# Fitting a minibinder to a FeeM domain

How does a small protein cover greasy side chains while satisfying the charges and backbone groups between them? Every polar group it buries gives up water and needs a new partner. That is the problem posed by our target, an N-acyl amino acid synthase FeeM domain-containing protein from an unclassified Flammeovirga.

Target sequence: MTQNVSIDILNKNQLSDLYDFVYKQYVESGLANKNSKKKIQSAIRIDQLDNTCIFVAKHNEKIVGTVSVTYDQSNTNSQLPNEPLFPDEFSKIHKTSSPVCNGWRVAIDRNFSSGFILYKSLILKVVQHALNRGHKNTYIVTTSPQSRVYRKMFDVNIISNKMVSGVDFYGNDTPLSLMEIDLKKMEEYLTKK

Starting binder, 85 residues: MVEPSDAVIDIYFEYGDDIVEAVEKGDFEKLKKIVKEAIKKIRELVEKKGDPYAKEVLKKLKNPDKDGNPEKFLRVMADVFKDMF

Co-folded model of the target and the binder:
């Protein structure tokens, strides 16, 4: 039996709690460096726009997991969260695959005993939300080693690999993969008995 | 620090559906059996191939003992689903 976990869309007045949770998990997992503000700064700017849906899982009123999906706006001038990491690739994607969405900001409390099941439940929320908005694919970025896990779960198309550096990330050159993933195939895998 | 090995990831996916089913049904005895089998295969990776990630998994489990510890195993297994940007 899964623990008593609820997954809901985050109210924007609760963003501070989300930022603390994601920072903690990303630092603990090595995806981000510690910093004096204890926040992932790029995420703050994205959340000033109204095109992101944030799913939050809670257990005993504490956040235990999250995932977000950001949608391009009708005029395609908005910058998706992962777009600065792969600007040339996203430029082509916008031309050929509009409308575009970017699944991102996945964080699971590493001490939560049902983390694998929680991960699948959270991802399914994004998949269904994007399918309801008429999207065929989602675009995500992971570390290149982590992309192997996604490839075993889903029928992914690796669009590009590159080394990236930045203040908010694992400090130095980090190998990243940009993936295109079919949402219907994700839903089929995530809802399989 | 040690990156997940393909061999350990393969073991997790070999048992993944059965683990989900056992958890959803509340079948604790089946879950313990599945976890013990997975741990045995992970131990074989250490003993036969010296897999460094498999060593780290066993260390995190501390005592993957005769009682089985499905809750701790599930937490350690979840490490391969690292956070993404």
């Amino acid at each position: 039996m899964t623990q008593n976990v609820s997954i809901d869309i985050l109210n924007k007045n609760q963003l501070s709690d989300l930022y603390d949770f994601v920072y903690k998990q990303y630092v603990e997992s090595g995806l981000a460096n510690k910093n004096s503000k204890k926040k992932i700064q790029s995420a703050i700017r994205i959340d000033q726009l109204d095109n992101t849906c944030i799913f939050v899982a809670k257990h005993n009123e504490k956040i235990v997991g999250t995932v977000s999906v950001t949608y391009d706006q009708s005029n395609t001038n908005s910058q998706l969260p992962n777009e600065p990491l792969f600007p040339d690739e996203f430029s082509k994607i916008h031309k050929t695959s509009s409308p575009v969405c970017n699944g991102w900001r996945v964080a699971i409390d590493r001490n939560f005993s049902s983390g694998f099941i929680l991960y699948k439940s959270l991802i399914l929320k994004v998949v269904q939300h994007a399918l309801n908005r008429g999207h065929k694919n989602t675009y995500i970025v992971t570390t290149s080693p982590q992309s192997r896990v996604y490839r075993k779960m889903f029928d992914v198309n690796i669009i590009s690999n590159k080394m990236v550096s930045g203040v908010d990330f694992y400090g130095n050159d980090t190998p990243l993969s940009l993936m295109e993933i079919d949402l219907k195939k994700m839903e089929e895998y995530l809802t399989k008995k | 620090m040690v990156e997940p090995s393909d061999a350990v990831i393969d073991i997790y996916f070999e048992y993944g559906d059965d683990i989900v089913e056992a958890v959803e049904k509340g079948d604790f005895e089946k879950l313990k059996k599945i976890v013990k089998e997975a741990i045995k295969k992970i131990r074989e990776l250490v003993e036969k191939k010296g897999d460094p990630y498999a060593k780290e998994v066993l260390k995190k489990l501390k005592n993957p003992d005769k009682d089985g510890n499905p809750e701790k195993f599930l937490r350690v297994m979840a490490d391969v689903f690292k956070d993404m940007f």

Every structure and every effect on binding here is a computed prediction, not a measurement. Substitutions are always in the binder, and each variant is compared with its parent, the best design so far.

## The C-terminal tail and helix 4

Binder Glu3 rests on target Pro145, and Lys82 grazes target Ser29 and Gln146. Met84 lies among target Val106, Ile140, Thr142 and Tyr150, with Phe85 against target Val141 and Leu176. Do we gain affinity by changing glutamate 3 to histidine, lysine 82 to proline, methionine 84 to tyrosine and phenylalanine 85 to histidine?

Prediction: Yes, computed affinity improves, and all four carry forward. Tyr84 fills the same pocket and adds a hydrogen bond to target Tyr150. His85 hydrogen-bonds to target Tyr26, and the Pro82 backbone to target Tyr119. Added polar pairing may explain the gain, though no single substitution can claim it.

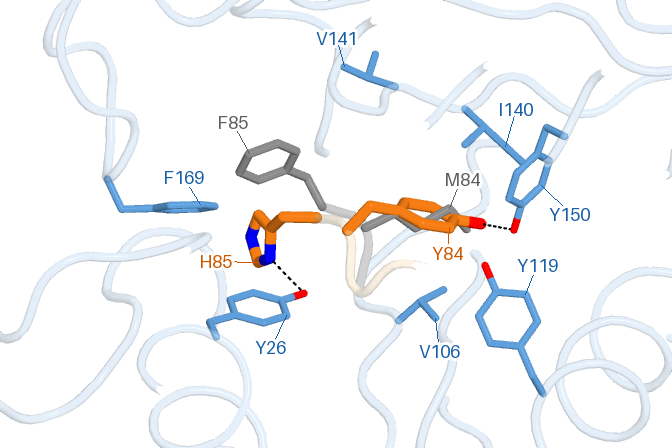
Methionine 84 to tyrosine and phenylalanine 85 to histidine, with old side chains gray, new ones orange, and target residues including Tyr26, Val106 and Tyr150 blue. Throughout, dashed lines are the polar contacts of just the one model drawn; the discussion ignores those that don't recur across predictions.

Asp79, in helix 4, only brushes target Arg110. Should we expect aspartate 79 to asparagine to leave binding intact, or change it?

Prediction: Leave it intact, and the parent stays. Asn79 is equally peripheral, suggesting that the charge contributes little in this pose.

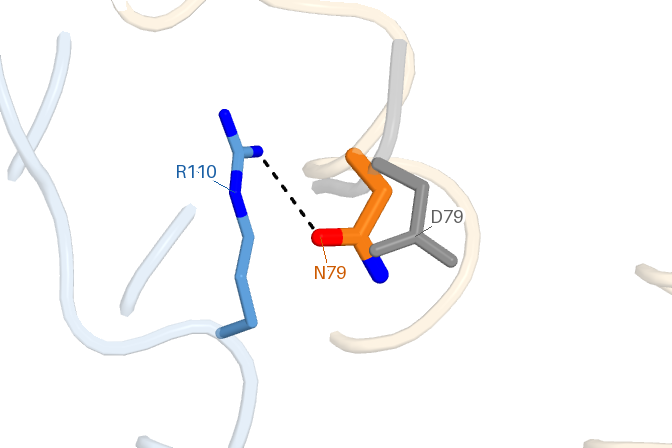
Aspartate 79 to asparagine, beside target Arg110.

## Along helix 1

Gly16 scarcely reaches target Phe116. Is glycine 16 to isoleucine likely to harm binding?

Prediction: No, it is likely beneficial, and we keep it. Ile16 packs against that aromatic ring, plausibly covering hydrophobic surface that glycine leaves open.

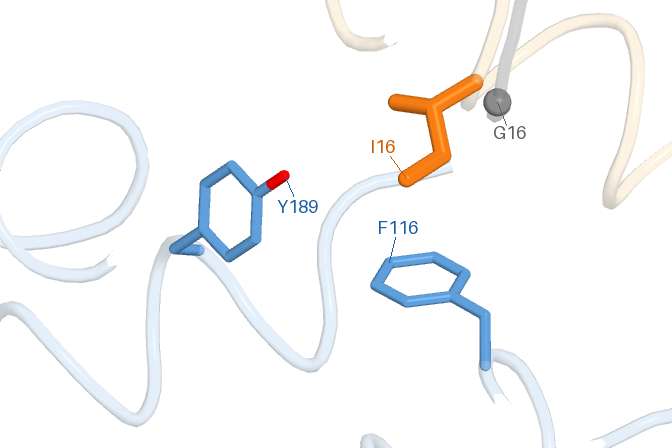
Glycine 16 to isoleucine, with target Phe116 and Tyr189.

Glu24 makes glancing contact with target Thr2. Is it correct to say that the glutamate 24 to leucine variant outperforms its parent?

Prediction: No, modelled binding is on par, so Glu24 stays. Leucine also just skims target Thr2, apparently finding little to bury.

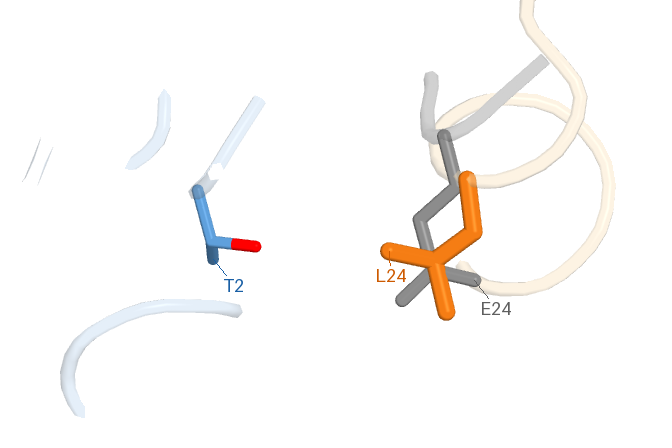
Glutamate 24 to leucine, beside target Thr2.

Val23 leans on target Ile117, and its backbone hydrogen-bonds to target Thr2. Plainly, does valine 23 to leucine help or harm binding?

Prediction: It harms, and valine stays. Leu23 loses the hydrogen bond and hardly meets target Ile117, so the longer side chain probably fits poorly.

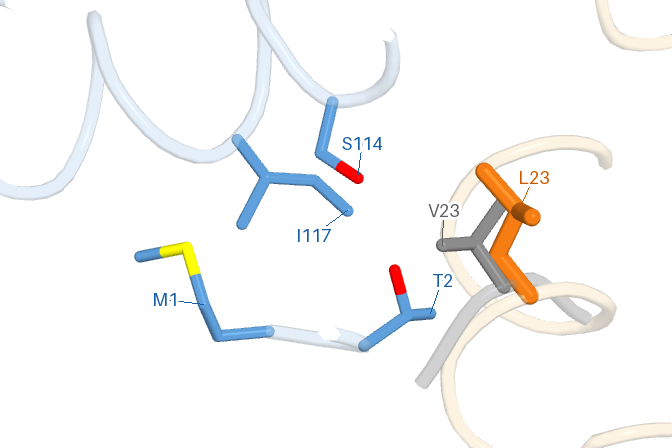
Valine 23 to leucine, near target Thr2, Ser114 and Ile117.

Phe13 lies across target Val149, Lys152 and Met153. Would phenylalanine 13 to leucine tighten or loosen the grip?

Prediction: Loosen it greatly, so we retain phenylalanine. Of those target residues, Leu13 keeps only Lys152, and the binder shifts. A broad ring seems to span this target helix better than a smaller, branched group.

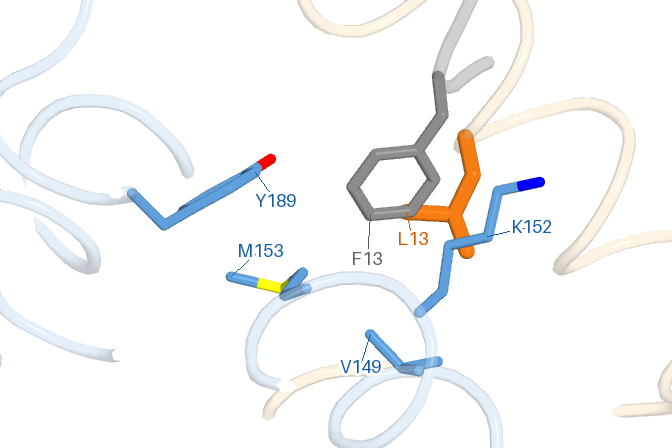
Phenylalanine 13 to leucine, with target Val149, Lys152 and Met153.

## The two ends of the chain

His3 sits on target Pro145, Ser5 grazes target Arg148, and binder Leu31, in helix 2, meets target Met1. Tyr84 occupies its pocket. Do histidine 3 to arginine, serine 5 to asparagine, leucine 31 to phenylalanine and tyrosine 84 to phenylalanine together raise affinity?

Prediction: No, computed affinity falls sharply, and none is kept. Positions 3 and 31 lose their packing. Phe84 retains only a backbone hydrogen bond to target Tyr26. Its missing hydroxyl may matter, but the other substitutions prevent a clean test.

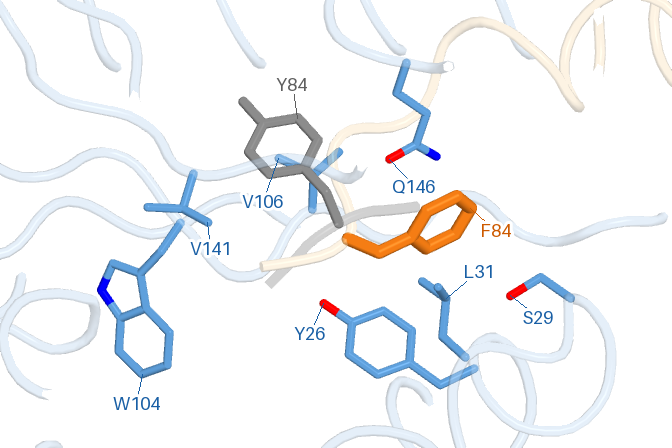
Tyrosine 84 to phenylalanine, with target Tyr26, Val106 and Gln146.

We return to His3 on target Pro145, Phe13 across the target helix and Tyr84 bonded to target Tyr150. Should histidine 3 to glutamate, phenylalanine 13 to leucine and tyrosine 84 to methionine leave binding intact, or change it?

Prediction: Change it, much for the worse, and the parent stands. Glu3 gains a salt bridge to target Arg148, but Leu13 loses target Val149, and Met84 loses target Ile140 and Tyr150. Leu13 is damaging alone, so we cannot assign methionine's share.

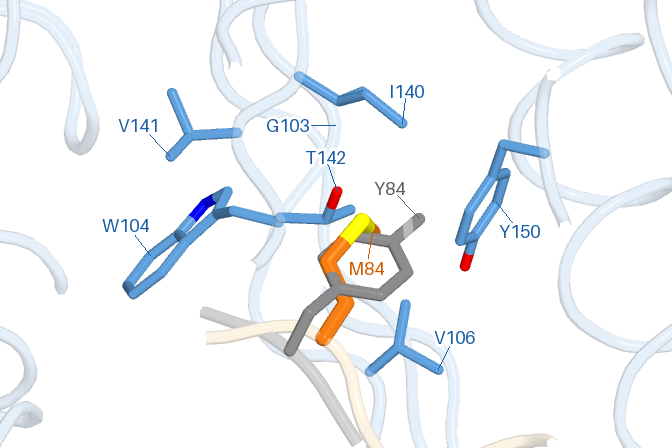
Tyrosine 84 to methionine, among target Val106, Ile140, Thr142 and Tyr150.

In that same parent, Pro82 touches target Gln146, and His85 meets target Tyr26, Trp104 and Phe169. Is it likely harmful to combine phenylalanine 13 to leucine, proline 82 to asparagine, tyrosine 84 to methionine and histidine 85 to aspartate?

Prediction: Yes, likely very harmful, and we discard the set. The binder moves, Met84 leaves the pocket, and Asp85 keeps only target Trp104. New hydrogen bonds from binder Asn82 apparently cannot offset the packing lost here and at Leu13.

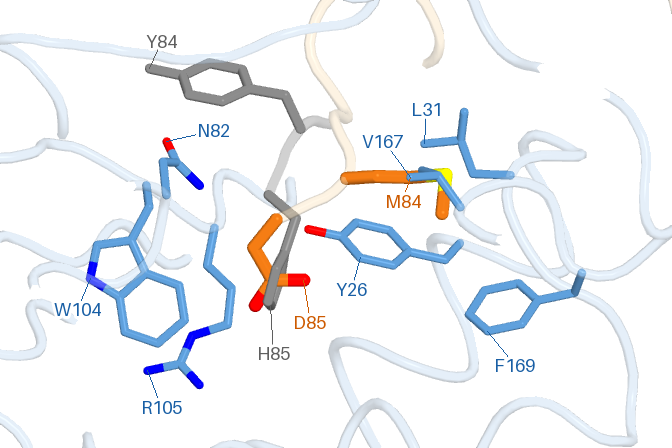
Tyrosine 84 to methionine and histidine 85 to aspartate, near target Tyr26, Trp104 and Phe169.

Asp83 forms a salt bridge with target Arg110 and hydrogen bonds with target Ser29, Ile108 and Gln146. Is it correct that the aspartate 83 to tyrosine variant outperforms its parent?

Prediction: Yes, modelled binding improves, and Tyr83 carries forward. It packs against target Ile108, Gly115, Phe116 and Tyr119, hydrogen-bonding to the target backbone at Ile108 and Phe116. The pose shifts, leaving Tyr84 against target Gln25, Tyr26, Ser29 and Ile108. Burying a ring while satisfying its hydroxyl plausibly outweighs the lost salt bridge.

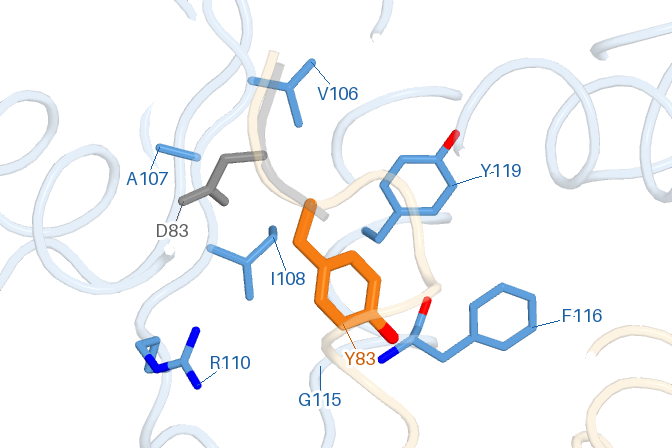
Aspartate 83 to tyrosine, among target Ile108, Arg110, Phe116 and Tyr119.

Both tail tyrosines now hydrogen-bond to the target backbone, while Asp10 pairs with target Lys152. Do aspartate 10 to lysine, tyrosine 83 to phenylalanine and tyrosine 84 to phenylalanine help or harm?

Prediction: They harm severely and are dropped. No reliable pose emerges, so contacts cannot explain the result. Charge repulsion and the missing hydroxyls are both reasonable suspects.

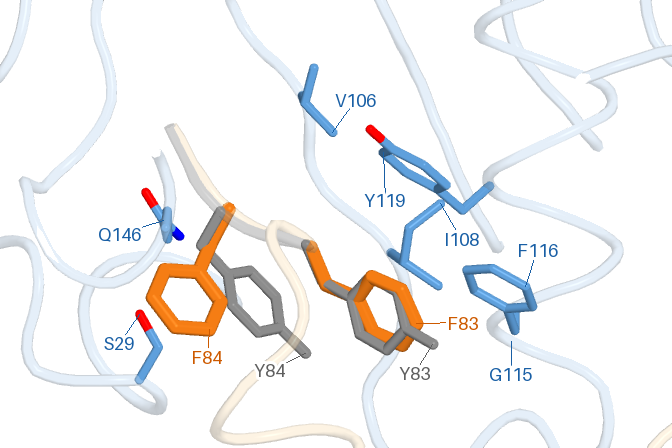
Tyrosines 83 and 84 to phenylalanine, with target Ser29, Ile108 and Phe116.

## Helix 1 and the tail, around target Phe116

Val23 now only skims target Ser113 and Ser114. Would valine 23 to alanine tighten or loosen the grip?

Prediction: Loosen it, so this parent keeps valine. Ala23 has no stable contact, and Tyr84 loses its packing against target Ile108. Perhaps alanine falls short in this setting, though such light contacts explain little.

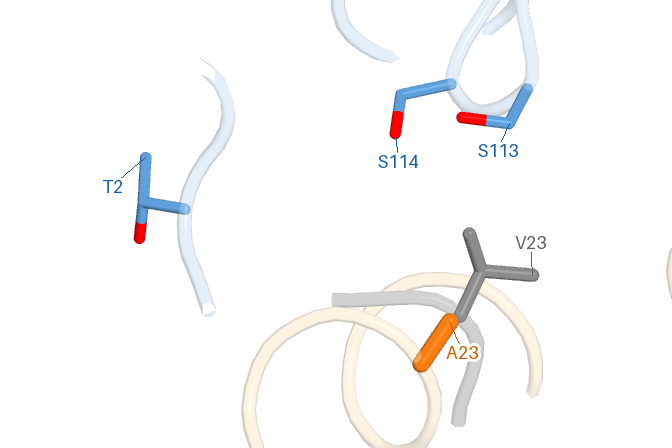
Valine 23 to alanine, near target Thr2, Ser113 and Ser114.

Ile16 rests against target Phe116. Is isoleucine 16 to alanine a gain-of-affinity substitution?

Prediction: No, it reduces computed affinity, and isoleucine stays. Alanine still touches the ring but presumably covers less of it, consistent with glycine's weaker showing.

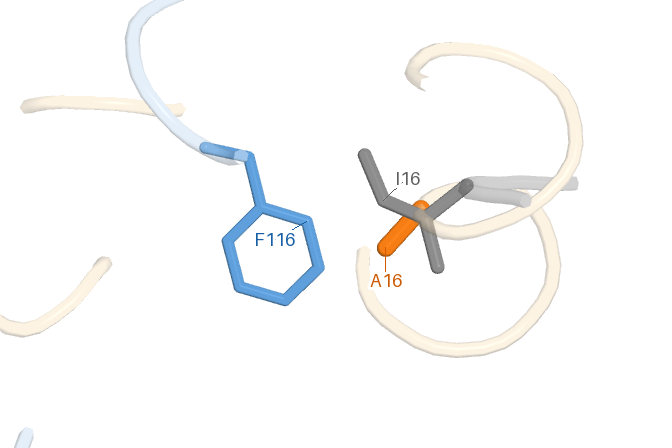
Isoleucine 16 to alanine, beside target Phe116.

Pro4 contacts target Pro145 and Arg148, Glu24 meets target Ile117, Phe81 touches target Phe116 and Val149, and Tyr84 bonds to target Ile108. Should proline 4 to threonine, glutamate 24 to aspartate, phenylalanine 81 to tryptophan and tyrosine 84 to phenylalanine preserve binding, or change it?

Prediction: Change it, greatly for the worse, and the parent remains. The binder cannot be placed with confidence, leaving the cause unresolved. Removing the Tyr84 hydroxyl again accompanies a large loss, but again in company.

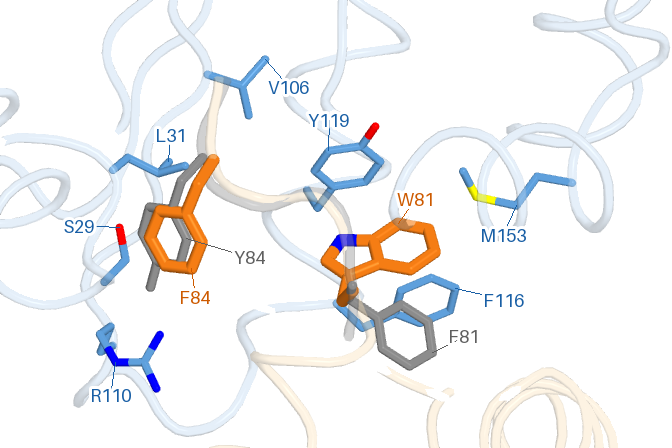
Tyrosine 84 to phenylalanine and phenylalanine 81 to tryptophan, with target Ser29, Phe116 and Met153.

Val20 packs against target Phe116 and Ile117. Is valine 20 to alanine likely to be harmful?

Prediction: No, likely beneficial, and we adopt it. Ala20 keeps target Ile117, while Val23 settles onto target Ser113 and Glu24 hydrogen-bonds to target Thr2. A smaller side chain may let this end of the helix sit closer.

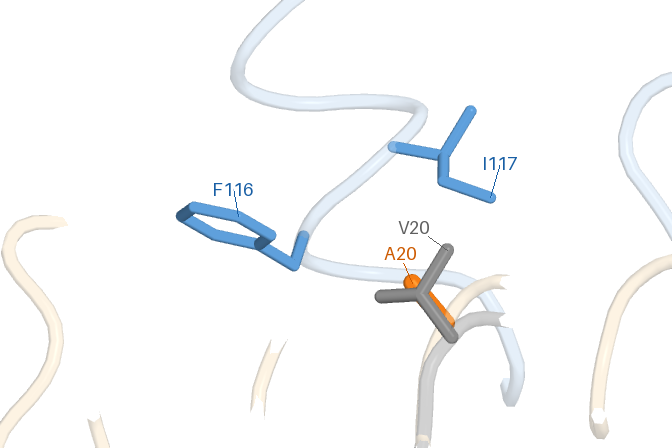
Valine 20 to alanine, beside target Phe116 and Ile117.

His85 now occupies the pocket formed by target Val106, Thr142 and Tyr150, hydrogen-bonding to that tyrosine. Is it correct that the histidine 85 to aspartate variant outperforms its parent?

Prediction: No, its modelled binding is weaker, and histidine stays. Asp85 still bonds to target Tyr26 and Val106 but loses target Thr142 and Tyr150. A short carboxylate probably fills the pocket poorly and is costly to bury.

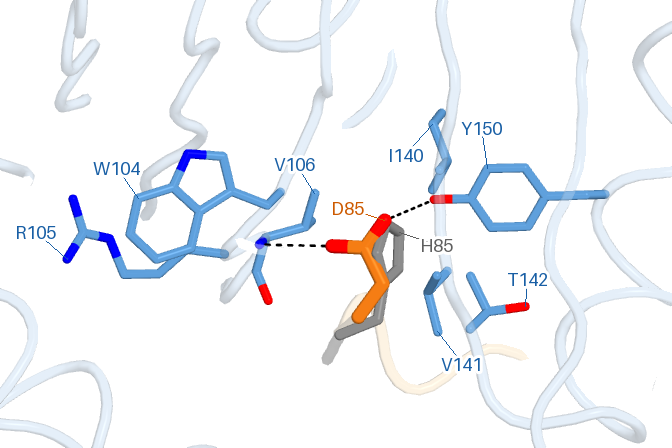
Histidine 85 to aspartate, among target Val106, Thr142 and Tyr150.

Asp17 barely reaches target Phe116 and Lys120, Ile19 has no lasting target contact, and Val23 rests on target Ser113 and Ser114. Do aspartate 17 to glutamate, isoleucine 19 to leucine and valine 23 to alanine help or harm?

Prediction: They help, and all are kept. Glu17 packs against target Phe116 and forms a salt bridge with target Lys120, plausibly through its extra reach. Ala23, unfavorable earlier, now touches both target serines, perhaps because Ala20 allows a closer approach. We cannot separate the three contributions.

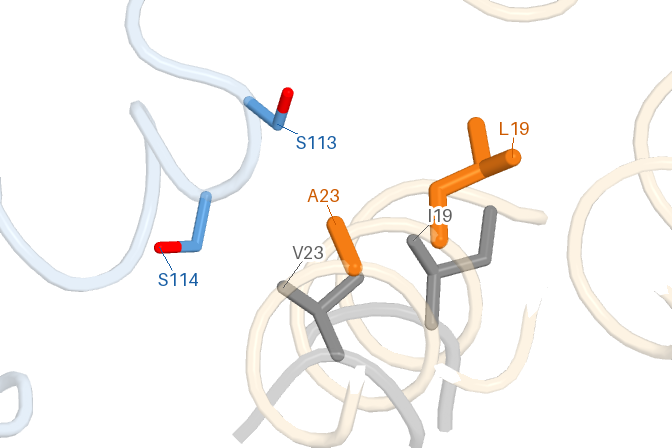
Valine 23 to alanine and isoleucine 19 to leucine, with target Ser113 and Ser114.

## The whole interface

That variant is the best overall, with a confidently modelled interface and far better predicted binding than the starting design.

Final sequence: MVHPSDAVIDIYFEYIEDLAEAAEKGDFEKLKKIVKEAIKKIRELVEKKGDPYAKEVLKKLKNPDKDGNPEKFLRVMADVFPYYH

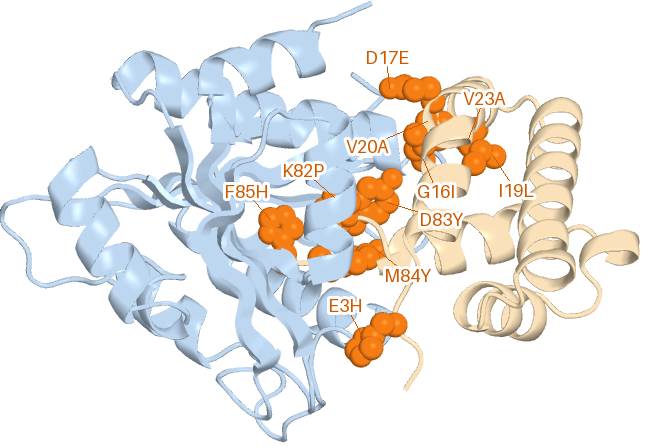
The final complex, with the target pale blue, the binder pale orange and side chains that differ from the start as orange spheres.

So what does this target want? In the binder's tail, the predictions favor rings that both pack and hydrogen-bond: Tyr83 beside target Phe116, Tyr84 beside target Tyr26 and Ile108, and His85 reaching target Tyr150. Phe81 and Pro82 add hydrophobic contact. Of these positions, only 83 and 85 are tested alone.

Along helix 1, they favor a broad aromatic at 13, a substantial hydrophobic side chain at 16 and a small one at 20. The preferred model also pairs binder Asp6, Asp10 and Glu17 with target Arg148, Lys152 and Lys120, respectively.

They disfavor shrinking positions 13 or 16, leucine at 23, aspartate at 85 and every tested combination that replaces Tyr84. Alanine at 23 appears to depend on its neighbors, so a substitution can deserve another look once its surroundings change.